Reading a nanobody interface on a helix-turn-helix protein

The target is a helix-turn-helix domain-containing protein from Actinomycetes: MTGKELHRVTDAMAVLSLSRSVIYEQLRSGRLRSVRVGRTRLIPASAIAEHIALLEREAADTDDYRAAS

The starting binder is a nanobody: QVQLQESGGGLVQAGGSLRLSCAASGTISEDSTMGWYRQAPGKEREFVAAIARNGFAVYADSVKGRFTISRDNAKNTVYLQMNSLKPEDTAVYYCAVKETDRGTAIARFYWGQGTQVTVSS

Folding the sequences together gives this model.
Amino acid sequence: MTGKELHRVTDAMAVLSLSRSVIYEQLRSGRLRSVRVGRTRLIPASAIAEHIALLEREAADTDDYRAAS
Amino acid sequence: QVQLQESGGGLVQAGGSLRLSCAASGTISEDSTMGWYRQAPGKEREFVAAIARNGFAVYADSVKGRFTISRDNAKNTVYLQMNSLKPEDTAVYYCAVKETDRGTAIARFYWGQGTQVTVSS
């Protein structure tokens, strides 16, 4: 573990601005990584950063489409 | 439309510190996340840090422990305190506001013009 922090789903909901149900959809689809520590699902800080980058890339693609319209 | 204005960039020697500020004008949602990204010449823009309205922050591994993000919700302003700066921190730093549809994970990003940070050895 290279100093990475693990966060609760509620913390991820705040930073990602997503509802609980959408967070679990992102986890199920693999768009957001998680780990289990015992029975608890936790989300690495790196996974949150990767997900923000994914959303940024998708938003940039959508803006290109809208601009062409 | 959100407009973003960065300030605080400049030239600093390695080991030094800088504080970046970014004020957002216009309407910003209660669900907004504010953040900082950076882009060095010839490289892709990279995530640096983001902070939720409630103050919870996430950092890229490369800056954790050296950079601190904070926000003043009353002023719609985000700050980045950068300590122990290294030459590899040299980049244009962009302020961003991410507004996400909580129900769909579709996001809209608003970007500032960027502020240059140069760290000399």

Numbering runs sequentially along each chain, without an antibody scheme, and residues are the binder's unless marked as the target's. Every structure and binding verdict here comes from prediction, not measurement.

The site combines nonpolar helical surfaces, around target V15 and I52, with a loop carrying target S17, L18 and S19. In CDR2, A52, F56 and V58 gather around target V15, while D31 and T33 in CDR1 hydrogen-bond to target S17. CDR3 reaches from that loop to target L55, and framework R45 forms a salt bridge with target E56. Each mutant is made from, and compared with, the best design so far, called the baseline.

Problem: What does T104S+A105Y+F109M do in CDR3?

Solution: It is predicted to impair binding severely. In the baseline, T104 grazes target V22, A105 rests on target L18, and F109 covers target L55, E56 and A59. The mutant cannot be placed reliably. Tyrosine may crowd its neighbours, or methionine may replace the flat ring poorly, but the effects cannot be separated.

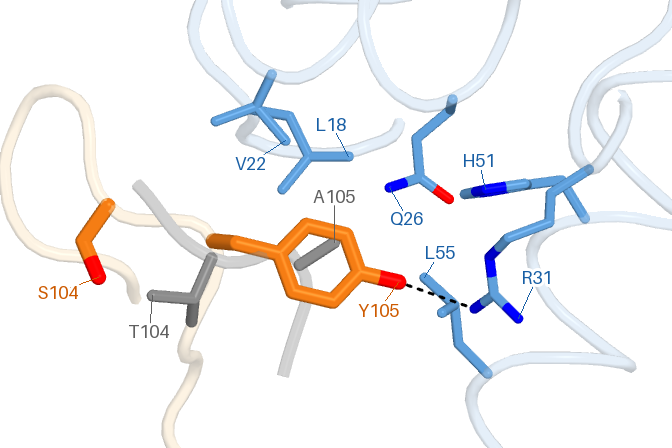
A105Y and T104S are shown near target L18, V22 and Q26, with old side chains gray, new ones orange and target residues blue. The close-ups each come from a single predicted structure, whose polar contacts are dashed; the text goes by what most predictions agree on, which may be fewer bonds.

Problem: How does A52L, a larger nonpolar side chain in CDR2, fare?

Solution: A large loss of binding is predicted. A52 sits against target A14 and V15, and with leucine no dependable pose emerges. The chemistry matches this nonpolar patch, so size is the likely obstacle.

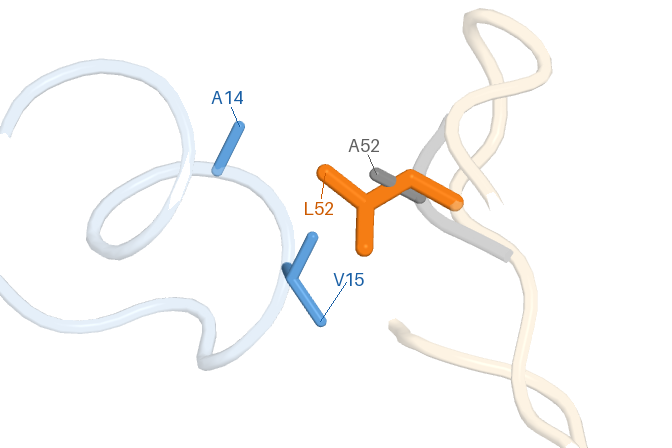
A52L is shown beside target A14 and V15.

Problem: What follows from A52F+F56T+R102V, spanning CDR2 and CDR3?

Solution: This mutant is predicted to impair binding greatly, and its placement is uncertain. It enlarges A52, removes the ring lying on target H7, D11 and V15, and replaces an arginine that touches target L18 and bonds through its backbone to target S19. Crowding at 52 would fit A52L, though any of these mutations could contribute.

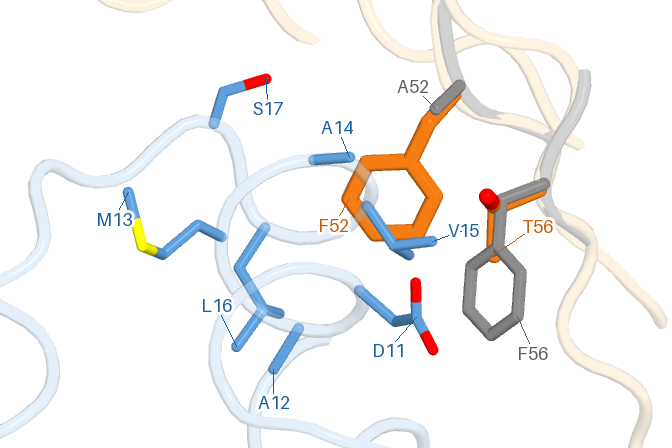
A52F and F56T are laid onto the baseline pose, near target D11, A14, V15 and S17.

Problem: What happens when D101R reverses a charge in CDR3?

Solution: The mutation is predicted to improve binding and joins the baseline. Aspartate only skims target S17 and L18, and arginine makes no lasting contact. Yet T100 gains a hydrogen bond to the backbone of target S17 and packing on target L18, while T33 settles against target V15. K64 lets go of target E5, and R102 of target L18. Any benefit is probably indirect, through how the loop sits.

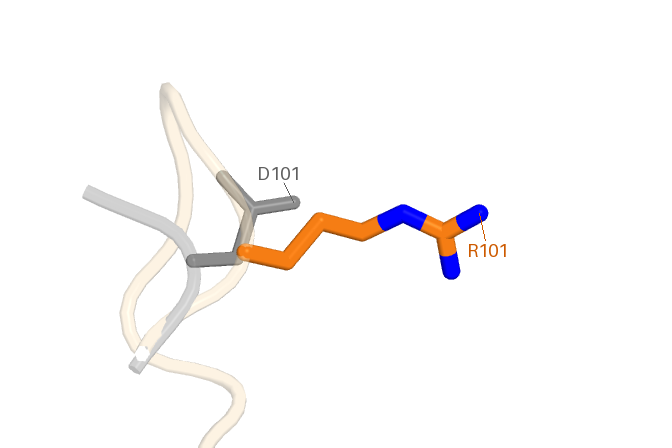
D101R is shown with no target residue close enough to draw.

Problem: Next door, what does removing a methyl group with T100S do?

Solution: Predicted binding is about the same, and the baseline keeps threonine. Serine's hydroxyl preserves the hydrogen bond to the backbone of target S17. Its packing on target S17 and L18 goes, as does that of R108 on target Y65, at no evident cost here.

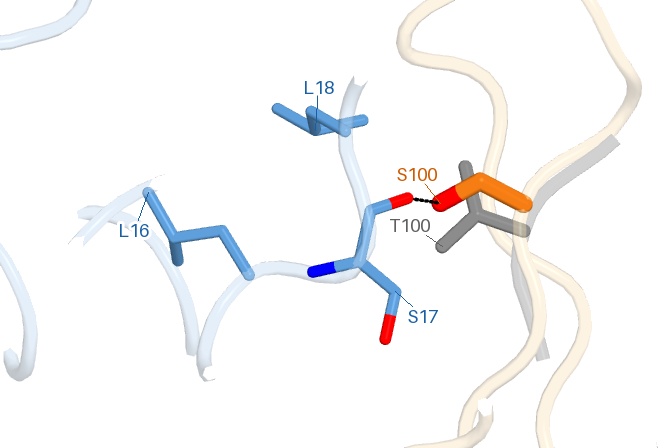
T100S is shown with target L16, S17 and L18.

Problem: How does CDR3 respond to T104M?

Solution: Methionine is predicted to impair binding. Both side chains merely brush target V22, so the contacts do not explain the loss. A short, polar residue may suit this part of the loop better.

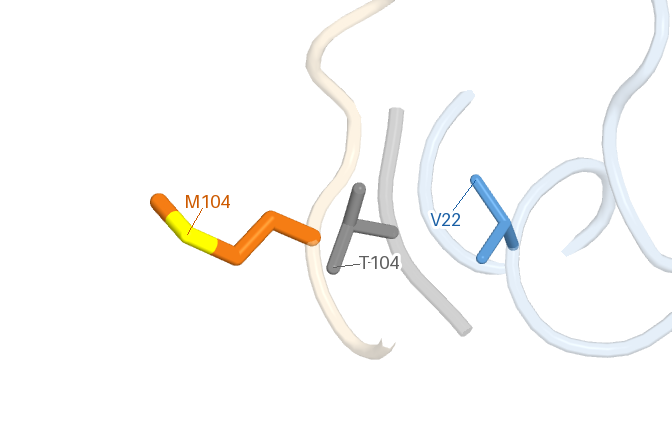
T104M is shown near target V22.

Problem: V58T swaps a methyl for a hydroxyl in CDR2. What is the effect?

Solution: It is predicted to impair binding sharply. Valine nestles against target V15 and I48, whereas the mutant has no trustworthy pose. Since the shapes are nearly identical, the likely cost is burying a polar group among hydrocarbons.

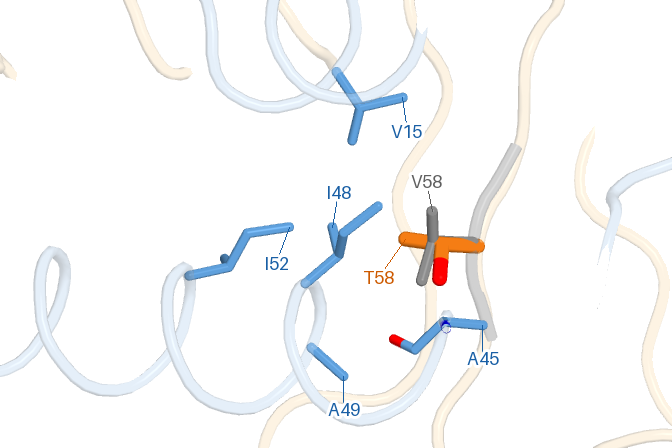
V58T is shown among target V15, A45, I48 and I52.

Problem: What comes of exchanging one CDR2 ring for another with F56H?

Solution: Histidine is predicted to improve binding, and it is carried forward. Phenylalanine lies on target H7, D11 and V15; histidine keeps the packing on the latter two and hydrogen-bonds to target H7. A ring with polar nitrogens seems suited to this partly polar edge. V58 also gains contact with target H7 and A45, and K64 with target E5, while T100 leaves target L18.

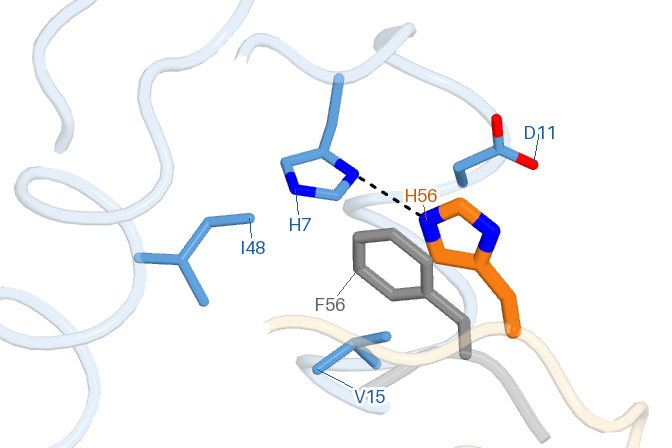
F56H is shown with target H7, D11, V15 and I48.

Problem: How does D31T+A107L+F109A, in CDR1 and CDR3, compare?

Solution: Predicted binding falls steeply. T31 keeps the backbone hydrogen bond to target S17, and leucine turns a glancing contact at 107 into packing on target L55 and E56. But alanine gives up the hold of F109 on target I52, L55, E56 and A59. The pose shifts, parting R45 and W111 from target E56, and K98 from target L16. The missing ring is a plausible cause, though it is not tested alone.

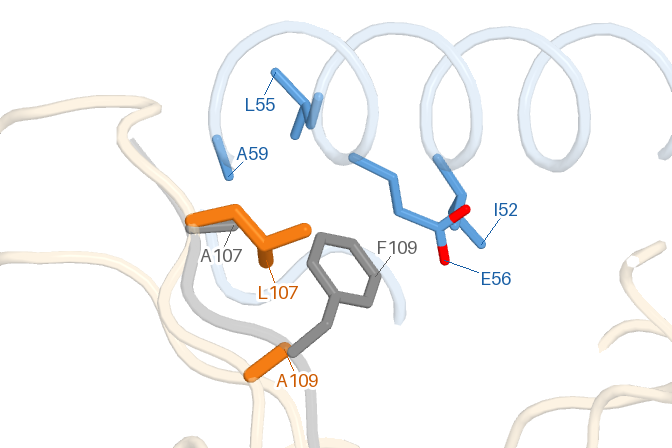
F109A and A107L are shown against target I52, L55, E56 and A59.

Problem: What does R108Y, an aromatic in place of a CDR3 charge, bring?

Solution: It is predicted to impair binding heavily. Arginine has no steady partner in this baseline, while tyrosine leans on target R66. That new contact does not explain the loss, and touching more of the target evidently guarantees nothing.

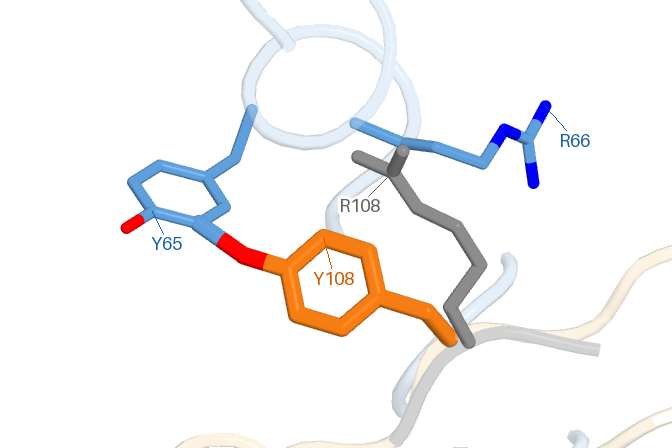
R108Y is shown near target Y65 and R66.

Problem: With H56 now in the baseline, how does T100S fare?

Solution: This time it is predicted to impair binding. Both residues touch target S17 and hydrogen-bond to its backbone, leaving no visible reason for the difference. A verdict on one baseline need not transfer to another.

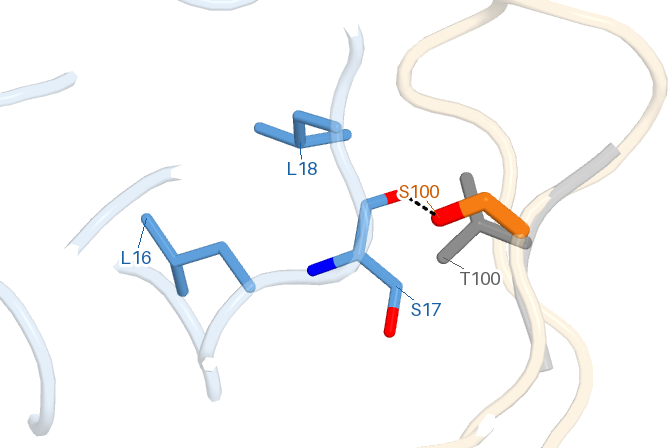
T100S is shown beside target L16, S17 and L18.

Problem: What happens when G103P puts proline into CDR3?

Solution: The mutant is predicted to impair binding drastically. Glycine hardly meets target V22, yet with proline no reliable pose is found. Proline restricts the backbone and removes its amide hydrogen, so it may forbid a shape the loop needs.

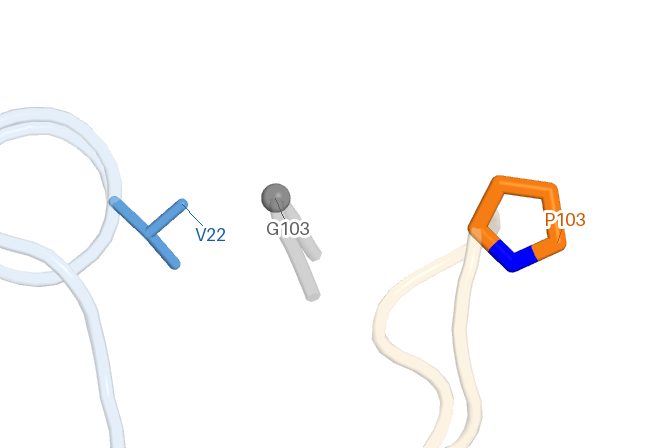
G103P is laid onto the baseline pose near target V22.

Problem: What is the result of D31N+K98M+G103N, in CDR1 and CDR3?

Solution: Together they are predicted to improve binding, and all enter the baseline. M98 trades lysine's hydrogen bond to the backbone of target L16 for packing on target L16 and I52. N31 retains the backbone bond to target S17, N103 lightly touches target S19 and V22, and F109 loses target A59. An uncharged chain on nonpolar neighbours is an appealing explanation, but K98M is not isolated.

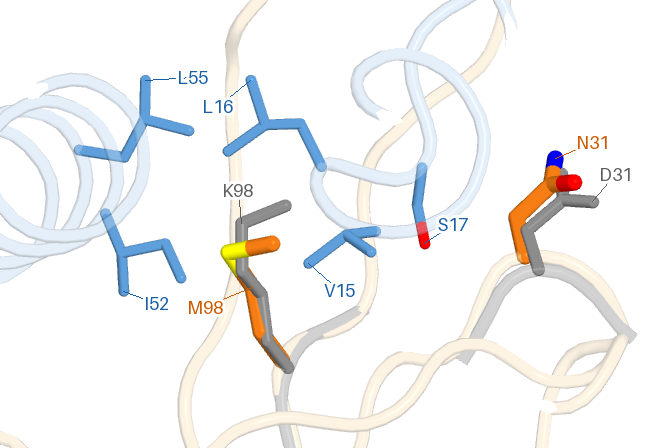
K98M and D31N are shown with target L16, S17 and I52.

Problem: What does T104S do on its own?

Solution: It leaves predicted binding essentially unchanged and is not adopted. Serine, like threonine, only grazes target L18 and V22, while W111 adds a hydrogen bond to target E56. Alongside T104M, this suggests a preference for small polar residues at 104.

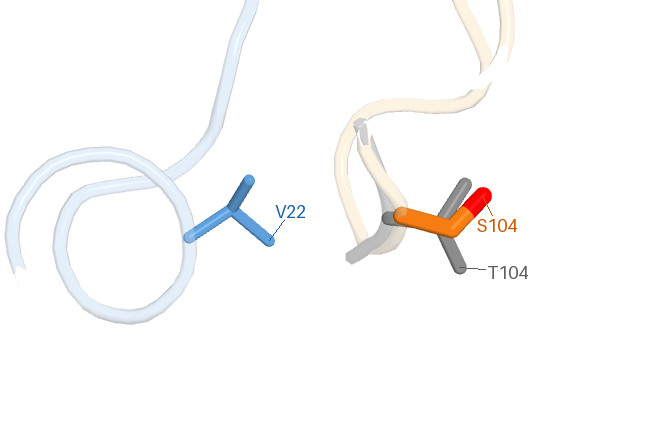
T104S is shown near target V22.

Problem: How does A52Q, a polar option in CDR2, perform?

Solution: Glutamine is predicted to impair binding markedly. It still contacts target A14 and V15 and adds a hydrogen bond to target S17. T100 gains a bond to the backbone of target L16, but H56 loses its packing on target H7. Every mutant enlarging 52 has fared badly, which points to limited room.

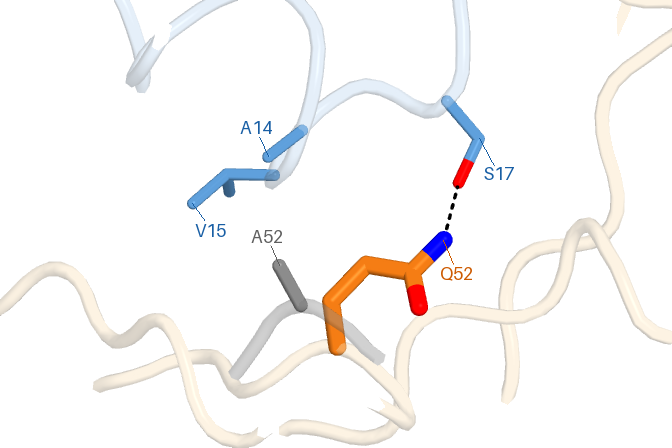
A52Q is shown with target A14, V15 and S17.

Problem: What does R53W+T100S+A105P change across CDR2 and CDR3?

Solution: Predicted binding holds level, so the baseline stands. Neither residue at 53 engages the target steadily. S100 keeps its bond to target S17 but loses target L18, and P105 adds target V22 to alanine's contact with target Q26. R101 gains target Y65 as D61 leaves target K4. The mutations may each be neutral or may offset one another.

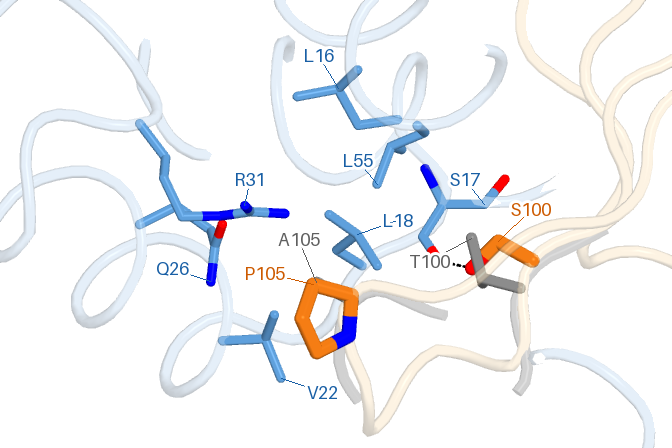
A105P and T100S are shown with target S17, L18, V22 and Q26.

Problem: What if H56F restores the original CDR2 ring?

Solution: The reversal is predicted to impair binding. Phenylalanine stays against target H7 and D11, but the hydrogen bond to target H7 and the contact with target V15 disappear. Histidine is thus favored in both directions, supporting a role for its polar ring.

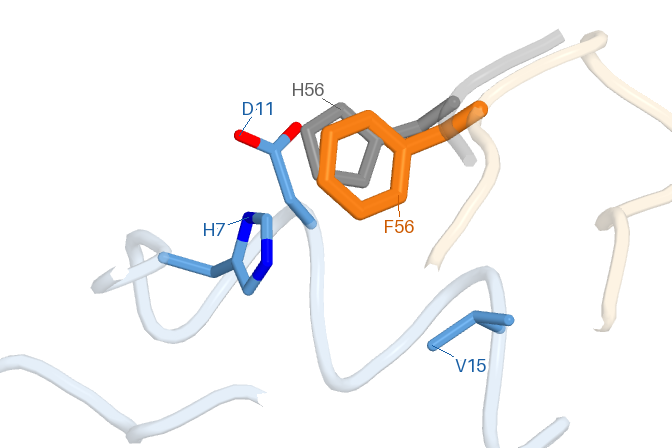
H56F is shown with target H7, D11 and V15.

Problem: How does A105P behave alone in CDR3?

Solution: No real change in binding is predicted, and alanine stays. Proline again touches target V22 as well as Q26. R101 reaches target Y65 and S69, and N103 hydrogen-bonds to target S19, without net benefit. The backbone apparently accepts proline more readily here than at 103.

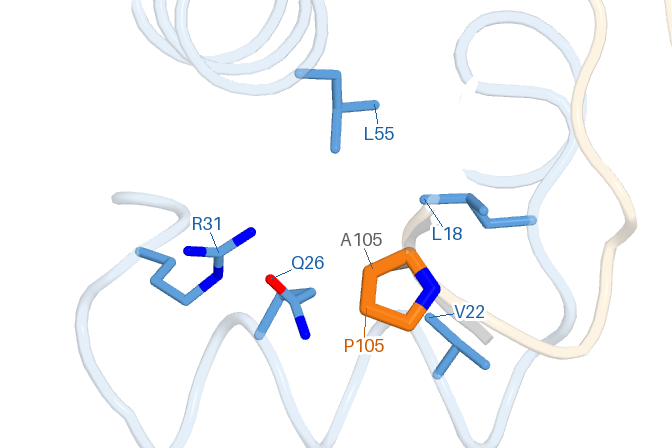
A105P is shown near target L18, V22 and Q26.

Problem: What happens when N31D returns a negative charge to CDR1?

Solution: Binding is predicted to stay much the same, and the baseline retains N31. Either residue bonds to target S17 through its own backbone, which probably explains the indifference. T100 moves its hydrogen bond from the backbone of target S17 to that of target L16, and N103 gains one to target S19. The gain from D31N+K98M+G103N therefore likely comes from K98M, G103N or both.

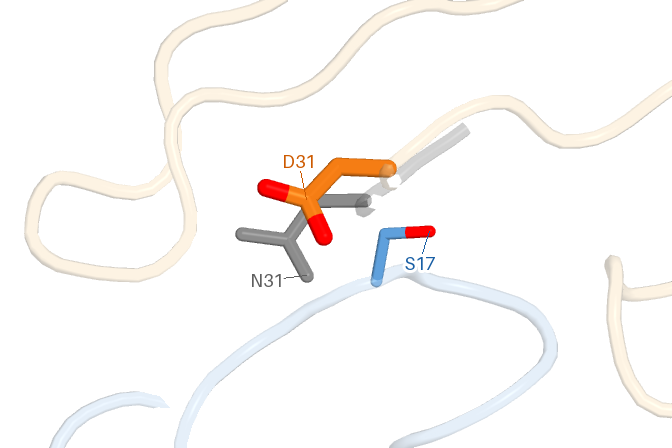
N31D is shown beside target S17.

The best design overall carries D31N+F56H+K98M+D101R+G103N and is predicted to bind far better than the start, with a confidently modelled interface: QVQLQESGGGLVQAGGSLRLSCAASGTISENSTMGWYRQAPGKEREFVAAIARNGHAVYADSVKGRFTISRDNAKNTVYLQMNSLKPEDTAVYYCAVMETRRNTAIARFYWGQGTQVTVSS

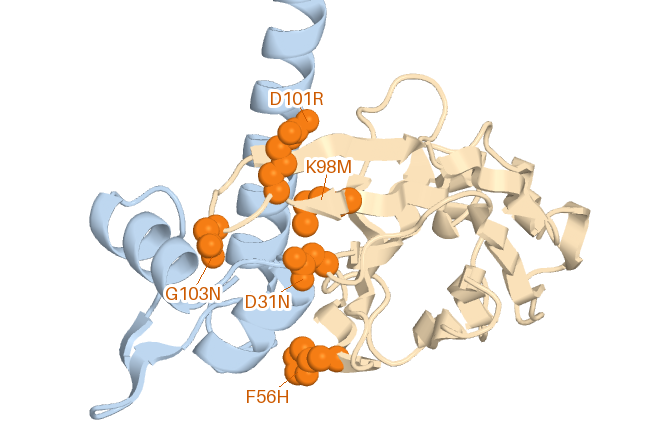
The final complex is shown with the target pale blue, the binder pale orange and the side chains that differ from the start as orange spheres.

The predictions favor a close fit of CDR2 around target V15: a tiny alanine at 52, a nonpolar valine at 58, and a histidine at 56 that both packs and hydrogen-bonds to target H7. Target S17 is held by the backbone at 31 and by hydroxyl-bearing T33 and T100, with threonine safer than serine at 100.

Along target I52, L55 and E56, the favored design offers nonpolar M98 and aromatic F109, although neither is tested alone, supported by framework W111 and the R45 salt bridge. Arginine is preferred to aspartate at 101 despite lacking a steady contact, and small polar residues suit 104.

The predictions argue against bulk at 52, a hydroxyl at 58, proline at 103, methionine at 104, tyrosine at 108 and, less certainly, losing the ring at 109. They favor side chains that match the available room and local polarity over those that simply add contacts.